Student: The target is an NHLP leader peptide family protein from Xanthobacteraceae: MTTRIIRSLFQALGLSNRGRFEEKANAEMQRLIDALQEHPDEKAKGTLTLTIEFVKLGDRMDMKPQVKAKLPEEKGFTSTPFWVVEGGLSVQHPSQSDMFGGPSEVGERRRAAEPA

The starting minibinder is: MTIVITFYQENGKIKRVIIRARLPAGASEEEIEMARLLQAAIAERVRAFVDGEVEIERFLEIEGGEEEENN

The predicted pose of the binder on its target:
């Protein structure tokens, strides 16, 4: 019984906006893949971000999905970081941070720690 | 919830895809199950769009709550 309910909800999610979300997500995915395959660098990456907002009304759950693709950036441009502090601009720091703050891969490569 | 799908290209081909779902602390069992179902559906879609062999990894993270499931 519960499995049947989950299956129906999954269908409703896949058909949000009468299938238009799925069409948009597929189009964005295709656009991203094309851009990556045409990218001049030997290695490139891009992301497709799905943001799903849930709105619960009683026993009902509404979903508001959004999709956005971030295409690979062209090389050859660098931004010049500034630190904006109260009272003026700061010098550039080769600091702790953002140049390579290391994204959060924490969960992926640590999964050798089995759930107990 | 946010699902970020990262596509890695090497030499003009998509070689690796990582599907990472992040749910806020206190996510219900229904939200977690939905996230897993969405990740599976996304993985199938990725395989349909990417020719050839592609490595797909799936991760689900819940802030402060449940431990991550493998993949």
């Amino acid at each position: 019984m519960t499995t049947r309910i989950i299956r129906s909800l999954f269908q409703a999610l896949g058909l949000s906006n009468r299938g238009r979300f799925e069409e948009k997500a597929n189009a964005e995915m295709q656009r991203l893949i094309d851009a990556l395959q045409e990218h001049p660098d030997e290695k490139a990456k891009g992301t497709l971000t799905l943001t799903i907002e849930f709105v619960k009304l009683g026993d009902r759950m509404d979903m508001k999905p959004q999709v956005k693709a971030k295409l690979p950036e062209e090389k050859g441009f660098t931004s010049t970081p500034f630190w904006v502090v109260e009272g003026g601009l700061s010098v550039q720091h080769p600091s702790q941070s953002d140049m390579f703050g290391g994204p959060s891969e924490v969960g992926e490569r640590r999964r050798a720690a089995e759930p107990a | 919830m946010t699902i970020v799908i990262t596509f890695y290209q090497e030499n003009g081909k998509i070689k690796r895809v990582i599907i990472r779902a992040r749910l806020p602390a206190g996510a219900s069992e229904e939200e977690i199950e939905m996230a897993r179902l969405l990740q599976a559906a996304i993985a199938e879609r990725v395989r349909a769009f990417v020719d050839g062999e592609v490595e797909i990894e799936r991760f689900l993270e819940i802030e402060g709550g449940e431990e991550e499931e493998n993949n």

Where do they meet?

Tutor: The binder's first strand pairs with the target's strand around A44 to I52, while its helix faces target helix residues including F10 and M29. All structures here are models, and binding effects are predicted from them, not measured.

Student: The first design makes M1A, L37A, L38R and R45W. Binder M1 and L38 touch target F54 and F10, L37 grazes I6, and R45 contacts M29 and salt-bridges E22. Does it outperform the start?

Tutor: No, predicted binding is on par. The pose shifts, and W45 nestles among target I6, L9, M29 and L48, perhaps offsetting the lost salt bridge and packing elsewhere.

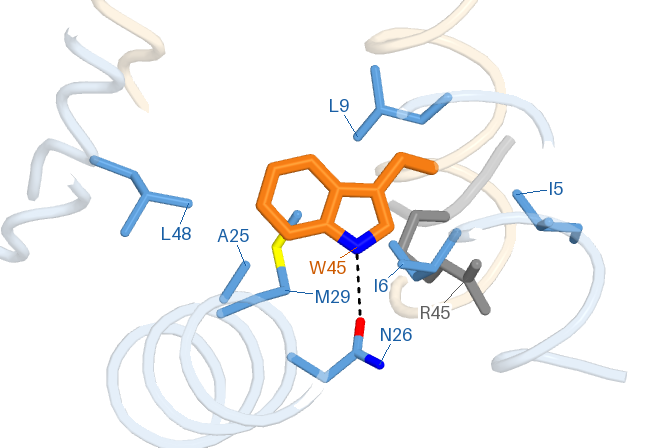
R45W near target L9, M29 and L48, with the old side chain gray, the new orange and target residues blue. Each close-up shows one of several predicted models, with close polar atoms joined by dashes; the text goes by what most predictions agree on, which may be fewer bonds.

Student: Of Y8Q, F49V, F59H and E67V, only Y8 and F49 start in contact, with target K45 and with N26, M29, Q30 and I33 respectively. Is the binder less effective?

Tutor: It is predicted to be equally effective. Q8 and V49 only skim the target, so neither aromatic ring seems essential.

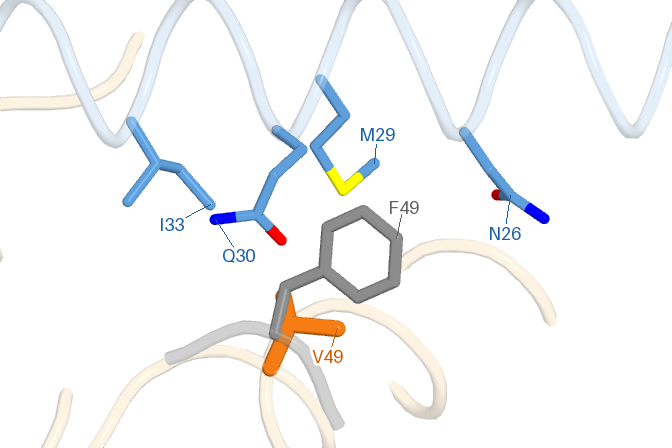
F49V with target N26, M29, Q30 and I33.

Student: Binder I14 rests on target L36, and R16 has no steady partner. Do I14G and R16H improve things?

Tutor: It appears not; predicted binding is far worse. Neither new residue makes steady contact, and binder Q9 loses hydrogen bonds to target D41 and A44. Removing I14's hydrophobic support may loosen this end, though R16H could contribute.

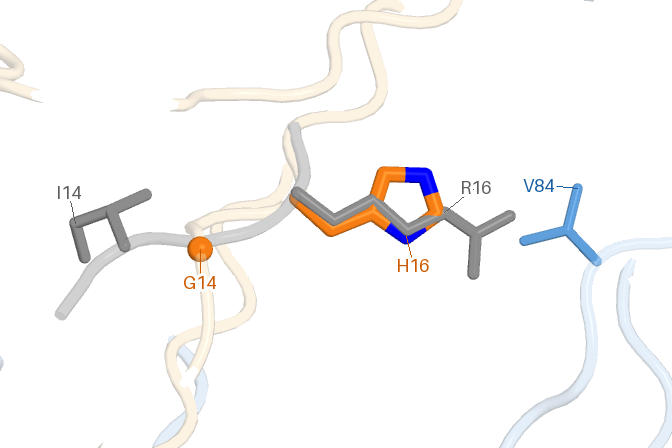
I14G and R16H with target V84, the old binder laid onto the new pose.

Student: Among I18K, A41G, E57P and N70S, only A41 starts in contact, with target F10. Is this a downgrade?

Tutor: No, a lateral move in the predictions. G41 hardly reaches F10, suggesting that alanine's methyl adds little.

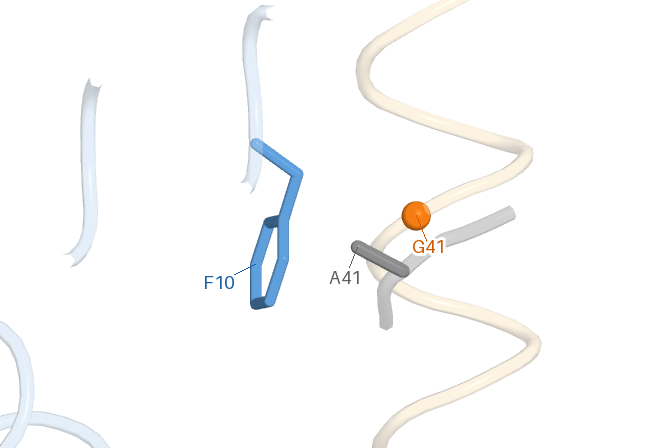
A41G beside target F10.

Student: Binder Q9 hydrogen-bonds to the backbone of target L36, D41 and A44, and R45 pairs with E22. Do Q9K and R45Q beat the running best?

Tutor: Computed binding is level. K9 bonds to the backbone of L36, H39 and D41, so lysine seems a workable substitute donor. Q45 keeps contact with target M29 without the salt bridge.

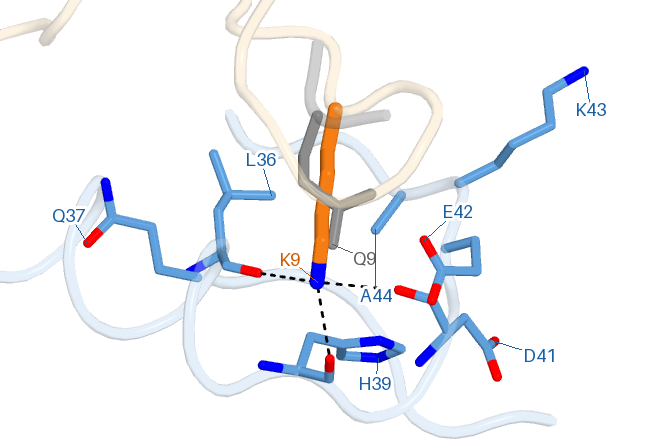
Q9K with target L36, H39, D41 and A44.

Student: Q9W changes that same donor, and E33L replaces a contact with target I6. Do they weaken binding?

Tutor: Yes, greatly, the models predict. W9 lies against target L36, Q37 and A44 but loses glutamine's side-chain hydrogen bonds, while binder F7 and I14 leave L36. Its bulk probably crowds this corner, though L33 also loses its contact.

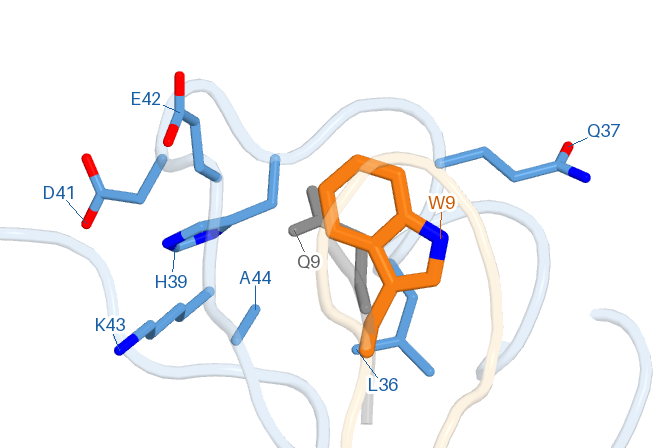
Q9W with target L36, Q37, D41 and A44.

Student: Binder L37 grazes target I6, and F49 covers N26, M29, Q30 and I33. Do L37D and F49R help?

Tutor: It appears so: predicted binding improves, making this the running best. R49 keeps the other three contacts and hydrogen-bonds to Q30, while D37 has no steady partner. Arginine's long stem and polar tip plausibly suit this mixed surface, but the replacements are not separated.

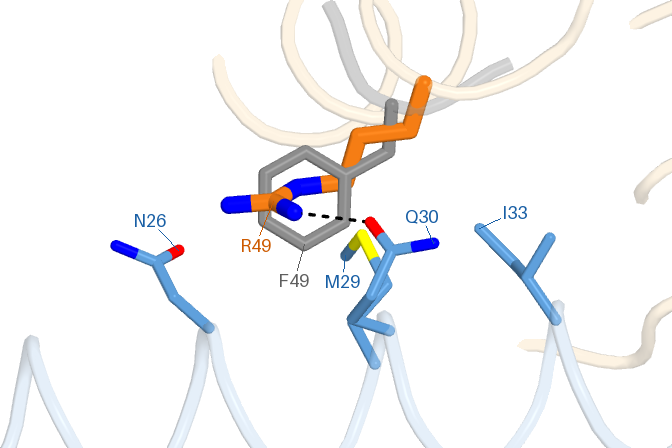
F49R with target N26, M29, Q30 and I33.

Student: Next come I5L, F7T, Q9N and L38K. Binder I5 touches target L48, F7 touches L32, I33 and L36, Q9 bonds to backbone, and L38 meets L9, F10 and L13. A downgrade?

Tutor: Yes, a large predicted one. The models settle on no reliable arrangement, so new contacts are unknown. Disturbing several hydrophobic contacts while shortening the donor may be too much.

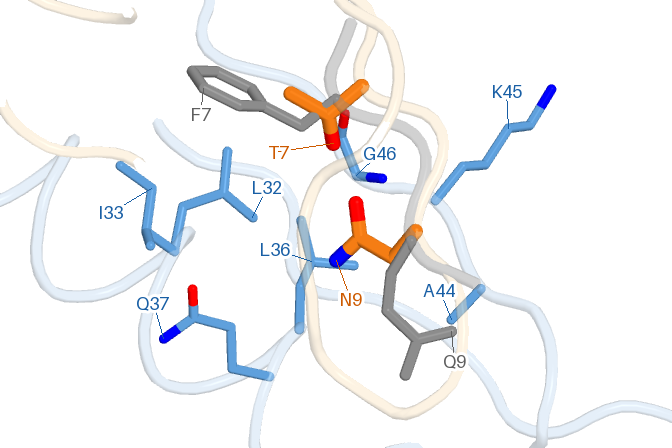
Q9N and F7T near target L32, I33, L36 and A44, the variant laid onto the earlier pose.

Student: Binder G12 brushes target Q37, and V46 sits on M29. Do G12P and V46T outperform the running best?

Tutor: No, they are predicted to underperform. Both contacts persist, but binder Q9 trades bonds to target D41 and A44 for one to Q37. Proline may distort the loop, or threonine may suit methionine poorly.

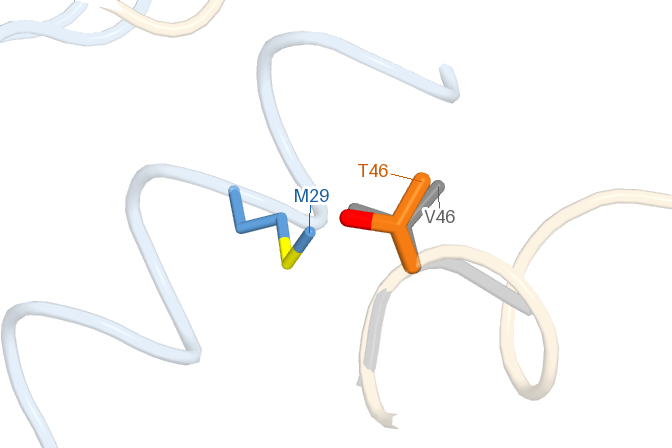
V46T against target M29.

Student: Consider T6N, Y8F, G12S and I42T. Binder T6 and Y8 touch target T47 and K45, while G12 and I42 graze Q37 and L50. Is binding less effective?

Tutor: No change is expected. N6 hydrogen-bonds to T47, F8 keeps K45 and T42 loses its faint contact, so these modest changes seem tolerated.

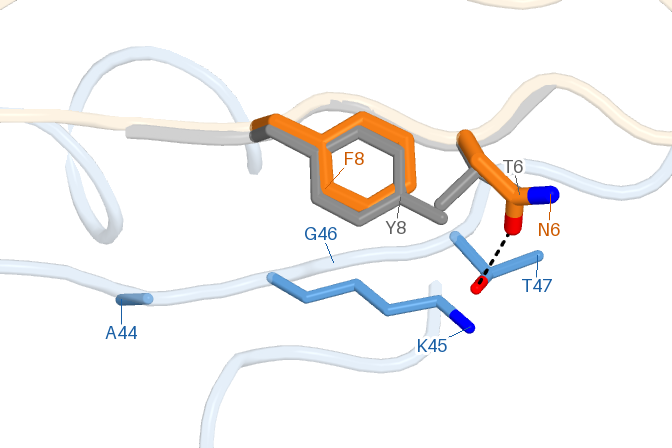
T6N and Y8F with target K45 and T47.

Student: Of T2I, K13R, E31M and I62V, only T2 starts near the target, skimming T49 to T51. An improvement?

Tutor: Yes, by prediction, and it becomes the running best. M31 adds a hydrophobic contact with target F54, a plausible cause, though not isolated. I2 still only skims, and R13 and V62 make no steady contact.

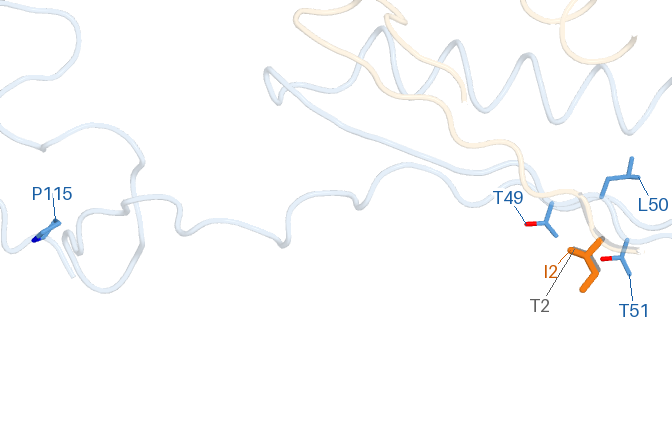
T2I with target T49, L50 and T51.

Student: What of Y8H, E10G, I14M and L38N? Binder Y8 and E10 touch target K45 and K43, I14 touches L36 and Q37, and L38 meets L9, F10 and L13. A step down?

Tutor: Yes, a steep predicted drop. N38 loses L13, G10 leaves K43, M14 shifts toward I33, and binder Q9 loses its bond to target D41. A polar residue on the hydrophobic patch and a floppier strand could both contribute.

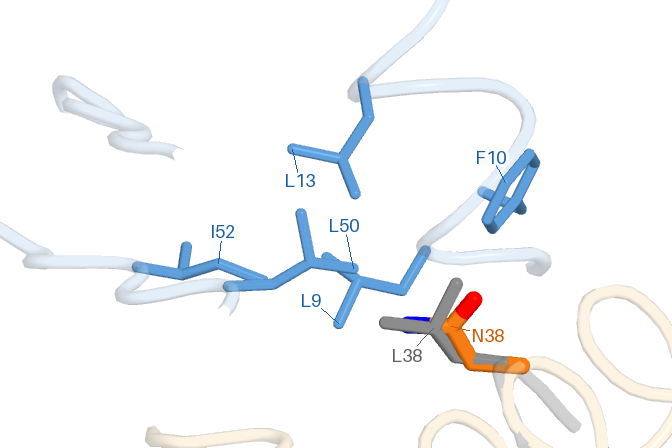
L38N with target L9, F10 and L13.

Student: Y8M and E10I also replace the partners of target K45 and K43. Do they surpass the running best?

Tutor: They are modelled as on par. Both make only glancing contact, so touching those lysines appears optional.

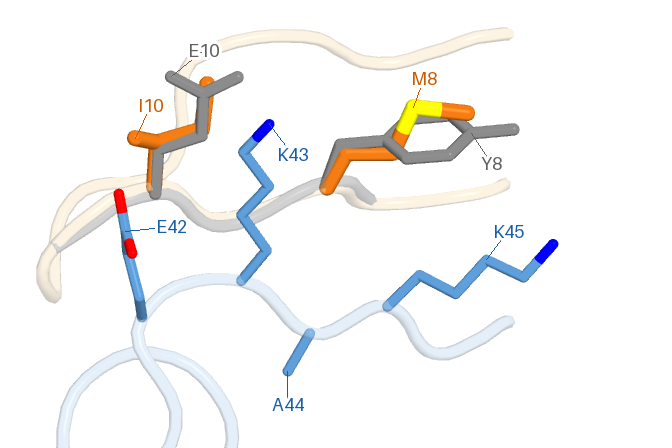
Y8M and E10I with target E42 to K45.

Student: Q9K again changes the backbone-binding donor, now with N11P, where N11's backbone bonds to target E42. Is the binder less effective?

Tutor: Equally effective, the models suggest. K9 again bonds to target L36, H39 and D41. Proline cannot donate a backbone hydrogen bond, but binder G12 gains one with E42, perhaps compensating.

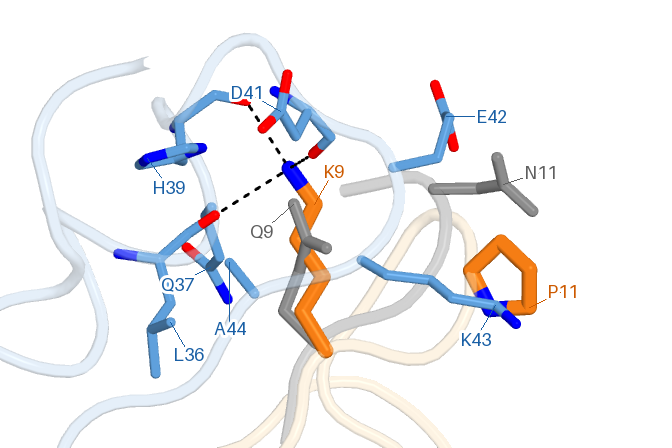
Q9K and N11P with target L36, H39, D41 and E42.

Student: Binder E10 touches target K43, and N11 bonds to E42. Do E10Y and N11R improve it?

Tutor: Apparently not; predicted binding holds steady. Y10 hydrogen-bonds to E42 and R11 salt-bridges it, but water may compete for such bonds.

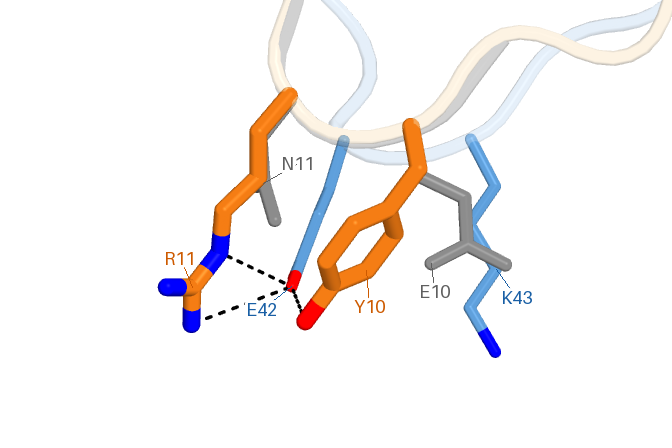
E10Y and N11R with target E42 and K43.

Student: Binder V4 touches target T47, and E10 touches K43. Are V4I and E10D a downgrade?

Tutor: No, a sideways move by prediction. Both contacts remain, as might be expected of similar side chains.

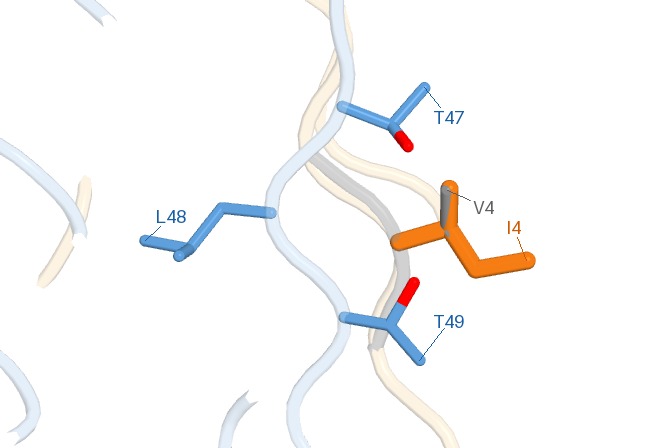
V4I with target T47, L48 and T49.

Student: Which design is best overall?

Tutor: The one carrying T2I, K13R, E31M, L37D, F49R and I62V, predicted to bind far better than the start, with a confidently modelled interface: MIIVITFYQENGRIKRVIIRARLPAGASEEMIEMARDLQAAIAERVRARVDGEVEIERFLEVEGGEEEENN

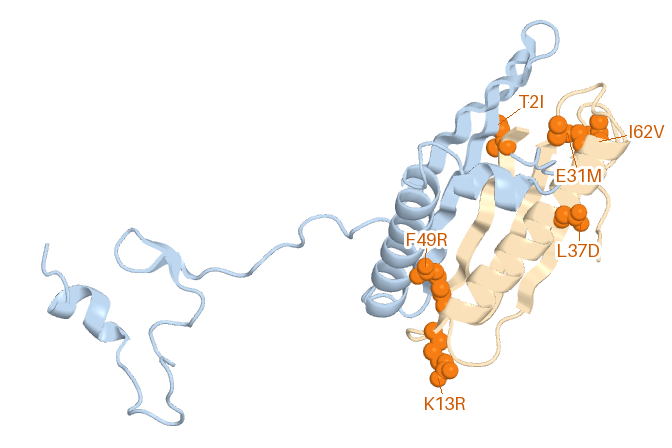
The final complex, target pale blue and binder pale orange, with changed side chains as orange spheres.

Student: What does this target want?

Tutor: The predictions favor a paired strand with hydrophobic binder I3, I5 and F7 against target L50, L48 and the helix around I33. Position 9 suits a long, slender donor, glutamine or lysine; every variant modelled as losing its bond to target D41 fares worse. They also favor keeping I14 on target L36, L38 on L9, F10 and L13, and V46 on M29, with M31 reaching F54 and R49 bonding to Q30. Binder positions 8, 10, 11 and 45 are permissive.

They disfavor tryptophan at 9, glycine at 14, proline at 12, and small polar residues at 7, 38 or 46, although each of these appears only alongside other replacements.